# Editing a helical minibinder against an EF-Tu/EF1A C-terminal domain

The target is a Bacteroidota protein containing a C-terminal domain of the kind found in translation elongation factor EF-Tu/EF1A. All structures and binding effects described here come from computation, and none has been measured in a laboratory.

Target sequence: MKLAIEKHIKGDELYLYMGGKLIYKRWLKTGESKIFDVMAYDKYTYTSIKDIECKGVDMICLKARIKMRTTSEGGRKTGFSSGYRPNHVFNQEQEGVWIESFIGDITFDDSELIYPGEERIVTVRFLCYSSIERYLNVGREWYIYEANKLIGVGEILEFNK

Starting design, an 85-residue minibinder: SDTEALKEEIRWLLEDIEEGGDPASLVINFSEVVRRAKRFGVLSEEQTKYYEAFIRIAEENPEGYVEELEDKAYEVLDIVKEKLQ

Computed backbone of the complex, before any changes:
């Protein structure tokens, strides 16, 4: 039986519970964190990845680690649900200034939200523009935007072609 | 093809408009559609200037232009569809 995962925000602090036990705490403004149960936390980060089948070759799928900016850093004020489609920027001249962005959805376990300040492993799916191919390398970092606001950074862990 | 990807991006944009997406993000998404449509040869120079002029106006007040943005996105979608035939 799968243990329930619960996230609670009290002020600027995120608390993560598994089966009613506190396993992880994060200060959303600073990004500091404390892991109370390393094995449970590691299991949480991996079990939140939803397997997505990318058949038909009309989409590019990445497994990625994303790090969401805290609200005080200028990130989002609220969490987002699976299927959220922000803009993704692989090259920028400076924060807020780029030539090309790619819309792509972020998918994960649909029973949860990802909150500002969190770091998660997710699937990101892109439309198959030829111009994205030059950026597809394991370890490649990129920027996640909502309008002109930098809300996070991603790192490619693996991808299909 | 890049043009088929563009068609799908416009459909995603239209979905986001119907679902009440953030107007500033919608304008930026449309600007990317126009830039790609020009790059792929889908829009003429004159069409590109037309949509770019709209984008400049909408960027200053995204909330006020969501309905017109939707109309413009459907126009570009029709142009893309014709190129794919």

The binder rests its first two helices against the target's strands and loops. On helix 1, Asp2 hydrogen-bonds to target Ser130, Glu9 lies against target Ile103, Leu127 and Tyr129, and Trp12 covers target Met59, Arg85, Ile103 and Leu127. Binder Glu15 and Asp16 form salt bridges with that same arginine.

Helix 2 runs from target Ala147, which meets binder Ser25 and Ile28, to target Tyr129, which meets binder Phe40. Along the way, binder Glu32 hydrogen-bonds to target Ser101, and binder Arg35, Arg36 and Arg39 pair with target Glu100. Each round edits the working design, meaning the best one so far, and is compared with it.

## Round 1: S25A and R36N

In the S25A and R36N variant, the predicted bond with the target is weaker than in the working design. Both positions are on helix 2. Binder Ser25 hydrogen-bonds to the backbone of target Ala147, whereas alanine has no hydroxyl and only grazes it. Binder Arg36 reaches target Glu100, the Ser101 backbone and Tyr129, but the shorter, neutral asparagine keeps only the tyrosine contact.

Binder Glu32 also loses its bond to the target Ser101 backbone, and binder Arg35 its salt bridge. The thinner polar network probably explains the decline, though the cost cannot be divided between the edits.

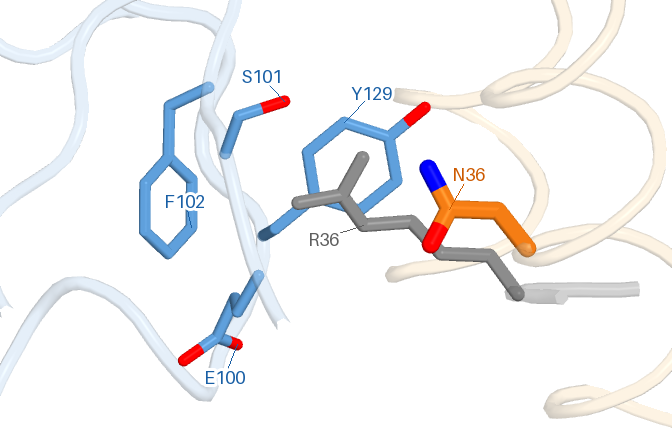
R36N beside target Glu100, Ser101, Phe102 and Tyr129, with the old side chain in gray, the new one in orange and target residues in blue. In every panel, a dashed line is a polar contact in that particular model; the text follows the consensus of the predictions, so the two can differ.

## Round 2: E9I and R36W

With E9I and R36W, the binder is predicted to hold the target far less tightly. The variant has no reliable placement, so only the old contacts offer clues. Isoleucine cannot replace the hydrogen bond from binder Glu9 to target Tyr129, and a bulky, neutral tryptophan cannot replace Arg36's salt bridge to target Glu100. Either loss could matter.

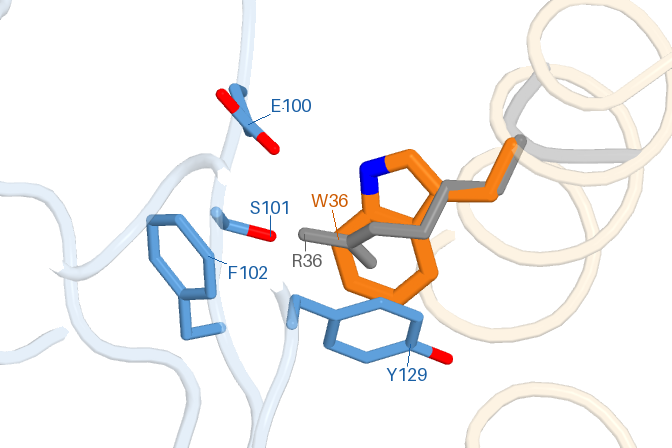
R36W laid onto the earlier design's pose, near target Glu100, Ser101, Phe102 and Tyr129.

## Round 3: R39E

When it comes to R39E, predicted binding gets better. Binder Arg39, on helix 2, gives up its salt bridge to target Glu100, and the new glutamate makes no lasting contact with the target. The contacts therefore do not explain the gain. One possibility is that an acid eases the crowding of positive charge beside binder Arg35 and Arg36. R39E enters the working design.

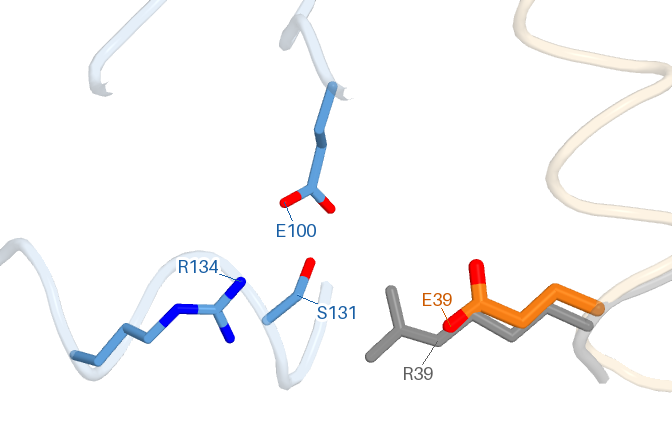
R39E with target Glu100, Ser131 and Arg134.

## Round 4: E9Q

In the E9Q variant, the computed bond with the target is about as strong as in the working design. Glutamine on helix 1 keeps the glutamate's hydrogen bond to target Tyr129 and its packing against Leu127 and Tyr129, and it also touches target Ile103. Elsewhere, binder Trp12 gains contact with target Gly104, while binder Asn29 loses its hydrogen bond to target Asn87. Position 9 seems not to need a negative charge. The edit is not carried forward from this round.

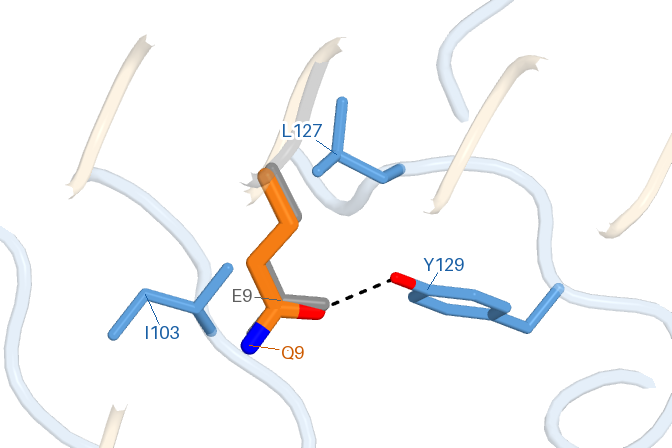
E9Q among target Ile103, Leu127 and Tyr129, with the old binder laid onto the new pose.

## Round 5: S25L

With S25L, the modelled binder grips the target less tightly. The serine's hydrogen bond to the backbone of target Ala147 disappears, and leucine only brushes target Arg85, Asn87 and Ala147. Binder Arg36 gains packing on target Phe102, while binder Glu32 loses packing on target Ser101. This isolated edit suggests that a small hydrogen-bond donor suits the exposed loop backbone better than extra hydrophobic bulk.

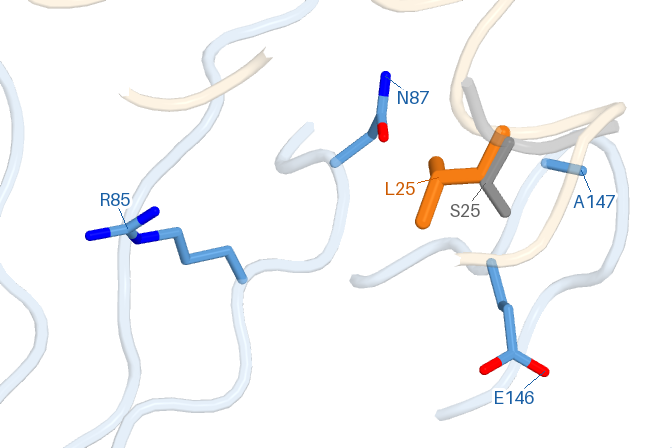
S25L near target Arg85, Asn87, Glu146 and Ala147.

## Round 6: F40V

For F40V, predicted binding gets worse. Binder Phe40, on helix 2, rests against target Tyr129, and the shorter valine no longer keeps in touch with the target. Binder Asp2 and Leu6 pick up contacts with that tyrosine, but apparently these do not make up for the missing ring. Reach and aromatic surface are the likely advantages of phenylalanine.

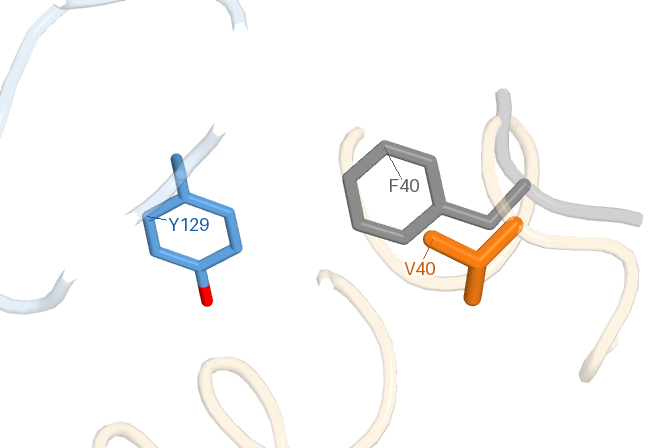
F40V beside target Tyr129.

## Round 7: R35M and D71Q

In the R35M and D71Q variant, the bond with the target is expected to be weaker than in the working design. Binder Arg35 at this stage hydrogen-bonds to the backbone of target Ile99 and lies against Glu100. Methionine is long but has no side-chain donor, and it makes only glancing contact with Ile99. Binder position 71, on helix 4, has no persistent target contact with either residue. Position 35 is thus the likelier cause, although the edits are not separated.

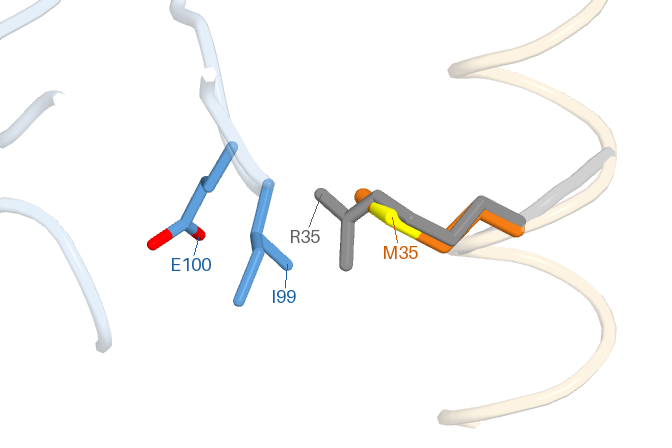
R35M next to target Ile99 and Glu100.

## Round 8: D2E and R35K

With D2E and R35K, the binder is predicted to attach less tightly. Both edits preserve charge. Binder Glu2 keeps the aspartate's hydrogen bonds to target Ser130, and Lys35 keeps the bond to the target Ile99 backbone. However, the lysine no longer lies against target Glu100, and neighboring binder Arg36 loses its salt bridge to that residue. This suggests that positive charge alone does not reproduce arginine's fit, though D2E may contribute too.

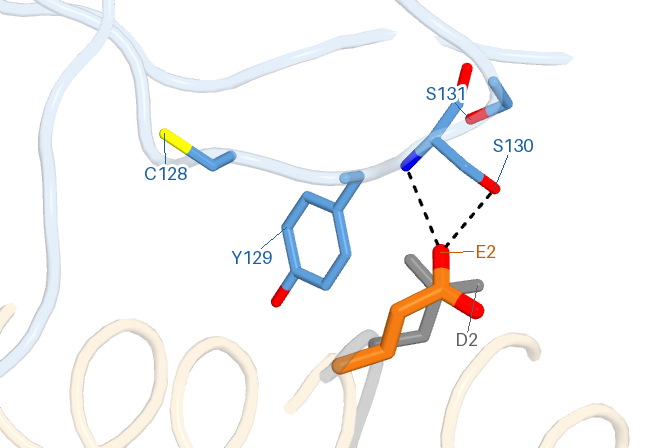
D2E with target Cys128, Tyr129, Ser130 and Ser131.

## Round 9: D22P and R35L

As for D22P and R35L, computed binding gets worse. Binder position 22, in the loop before helix 2, trades a faint contact with target Ala147 for an equally faint one with Glu146. Leu35 loses the arginine's hydrogen bond and packing, and merely skims target Ile99. That resembles the methionine variant, but a proline could also alter the binder's loop, so neither edit can take all the blame.

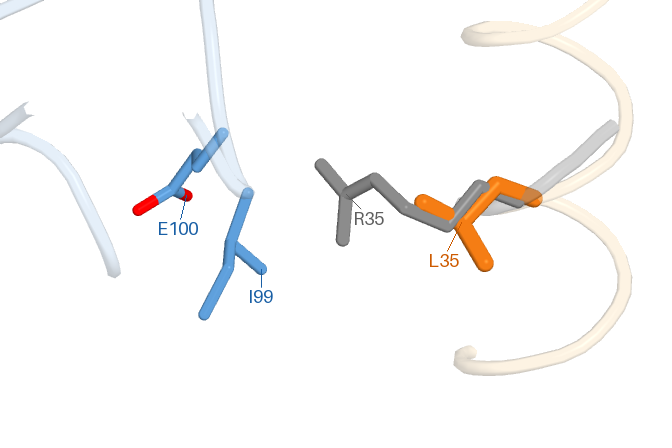
R35L next to target Ile99 and Glu100.

## Round 10: R35Q

In the R35Q variant, the modelled bond with the target is weaker than in the working design. Glutamine can donate hydrogen bonds, yet it holds on to neither target Ile99 nor Glu100. This edit isolates binder position 35. Together with the methionine, lysine and leucine variants, it suggests that this loop favors arginine's combination of length, charge and a broad hydrogen-bonding tip.

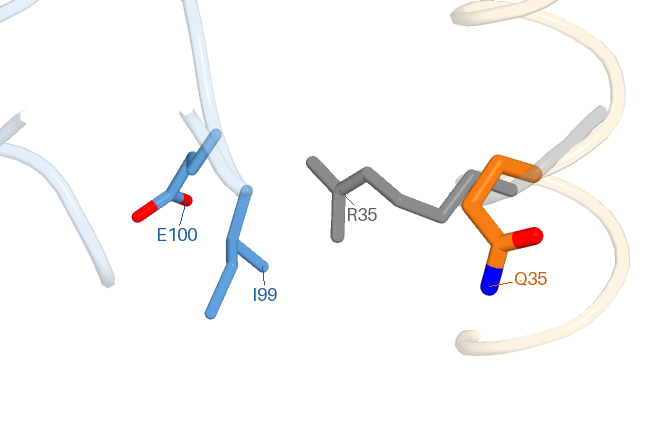
R35Q next to target Ile99 and Glu100.

## Round 11: E9Q and I28V

With E9Q and I28V, the binder is expected to bind more tightly. Gln9 again lies against target Ile103, Leu127 and Tyr129 and hydrogen-bonds to the tyrosine. On helix 2, the smaller Val28 keeps the isoleucine's contact with target Ala147. The binder shifts on the target, with Arg36 gaining packing on target Phe102 and Asn29 losing its bond to target Asn87.

Since E9Q alone makes little difference, the gain seems to need I28V, either by itself or in combination. Perhaps the smaller side chain lets the helix settle better. Both edits join the working design.

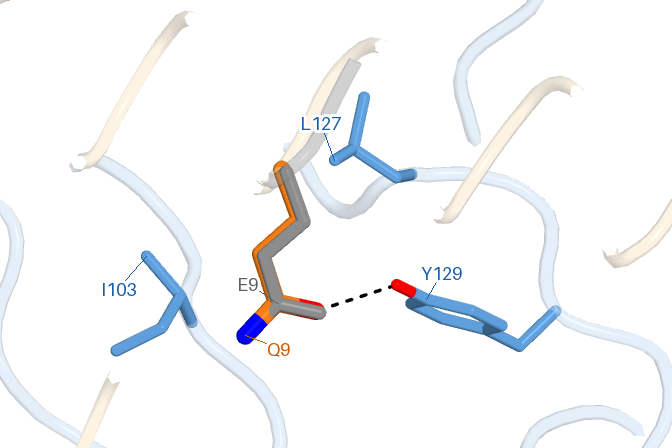
E9Q among target Ile103, Leu127 and Tyr129.

## Round 12: D2V and S25I

Turning to D2V and S25I, predicted binding gets much worse. Binder Val2 loses the hydrogen bonds to target Ser130 and only grazes Cys128. Binder Ile25 lies against target Glu146 instead of bonding to the Ala147 backbone. The binder also moves, bringing its Asp22 close to the like-charged target Glu146. New hydrogen bonds from binder Asn29 and Arg36 evidently do not compensate. Lost polar anchors and charge repulsion are both plausible causes.

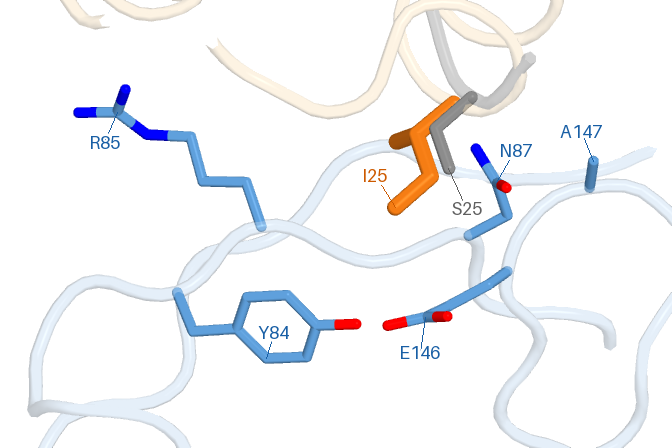
S25I near target Tyr84, Arg85, Asn87, Glu146 and Ala147.

## Round 13: A5L

In the A5L variant, the predicted bond with the target is about as strong as in the working design. Binder Ala5, on helix 1, touches only target Tyr129. Leucine extends across target Val57, Leu127, Cys128 and Tyr129, and its backbone hydrogen-bonds to the tyrosine. Binder Leu6 and Gly20 gain backbone hydrogen bonds too, but Asp2 loses its hold on target Ser130. The gains and losses may cancel, and the working design keeps Ala5.

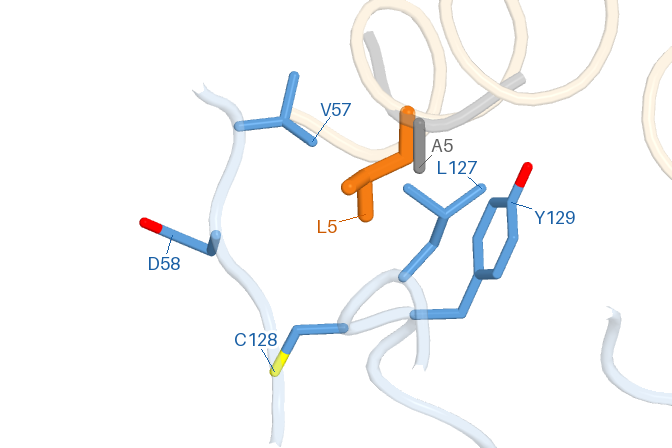
A5L with target Val57, Asp58, Leu127, Cys128 and Tyr129, with the old binder laid onto the new pose.

## Round 14: E8D and E32R

With E8D and E32R, the binder is computed to bind far less tightly. No dependable pose emerges. In the working design, binder Glu8 lies against target Val57 and Leu127, which a shorter aspartate might struggle to reach. Binder Glu32 fits against target Ser101 and hydrogen-bonds to its backbone. Arginine there is larger, cannot accept that bond, and adds positive charge near binder Arg35 and Arg36.

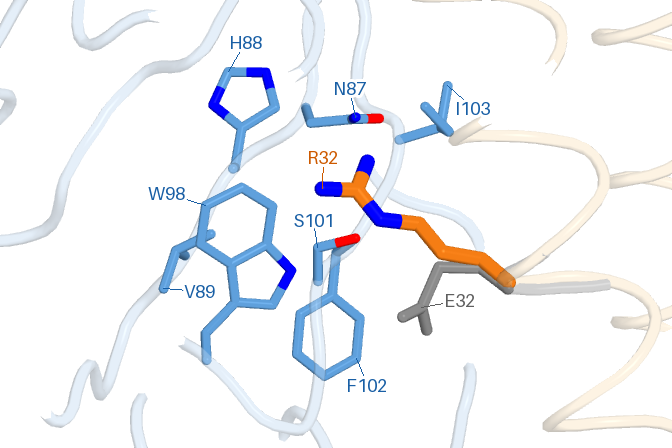
E32R laid onto the earlier design's pose, near target Asn87, Trp98, Ser101, Phe102 and Ile103.

## Round 15: Q9A and E32R

In the case of Q9A and E32R, predicted binding gets much worse. Again the binder finds no convincing position. Alanine lacks both the reach of binder Gln9 toward target Ile103 and Leu127 and its ability to bond with target Tyr129. E32R is shared with the previous round, which makes it a strong suspect, but it is never tested alone.

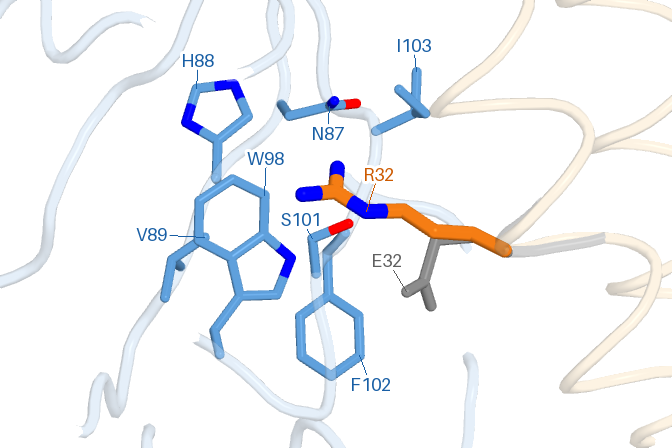
E32R laid onto the earlier design's pose, with target Asn87, His88, Val89, Trp98 and Ser101 to Ile103.

## Round 16: E32Q and Y65N

In the E32Q and Y65N variant, the predicted bond with the target is stronger than in the working design. Binder Gln32 keeps the glutamate's contacts with target Ser101, adds a hydrogen bond to the Ile99 backbone and lies against Glu100. An amide can both donate and accept hydrogen bonds, and it avoids placing negative charge beside target Glu100. Binder Gly20 also gains a backbone hydrogen bond to target Arg26.

Binder position 65, on helix 4, has no stable target contact before or after. E32Q offers the more direct explanation, though an indirect effect of Y65N remains possible. Both are kept.

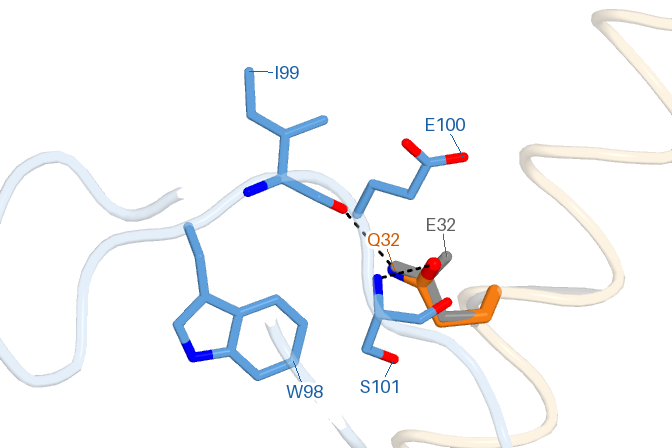
E32Q beside target Trp98, Ile99, Glu100 and Ser101, with the old binder laid onto the new pose.

## The final design

The best design overall carries E9Q, I28V, E32Q, R39E and Y65N. Its interface is modelled with confidence, and it is predicted to bind far better than the starting design.

Final sequence: SDTEALKEQIRWLLEDIEEGGDPASLVVNFSQVVRRAKEFGVLSEEQTKYYEAFIRIAEENPEGNVEELEDKAYEVLDIVKEKLQ

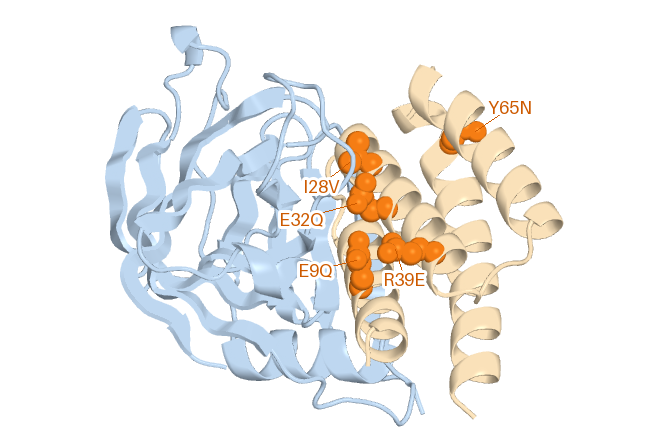
The whole final complex, with the target in pale blue, the binder in pale orange and side chains that differ from the start as orange spheres.

## What this target wants from a binder

The predictions favor a binder that surrounds target Tyr129, with glutamine or glutamate at position 9 for hydrogen bonding and phenylalanine at 40 for packing. Binder Trp12 covers the neighboring hydrophobic strand surface, while binder Glu15, Asp16 and Glu18 pair with the target's Lys50, Arg85 and Lys7. These four binder positions are never edited, so their importance is inferred from contacts alone.

Along the target loop from Ile99 to Ser101, the predictions favor glutamine at binder position 32 and arginines at 35 and 36, while position 39 does better as glutamate than as arginine. Near target Ala147, they favor a small hydrogen-bonding serine at 25 and a compact valine at 28, the latter tested only alongside Gln9.

The changes to avoid, by these predictions, are hydrophobic residues at binder position 25, a short side chain at 40 and replacements for Arg35. Variants that carry Arg32, replace Arg36 or remove the polar group at 9 or 2 also fare poorly, though each includes a second edit. Extra contact, as with Leu5, does not by itself promise tighter predicted binding.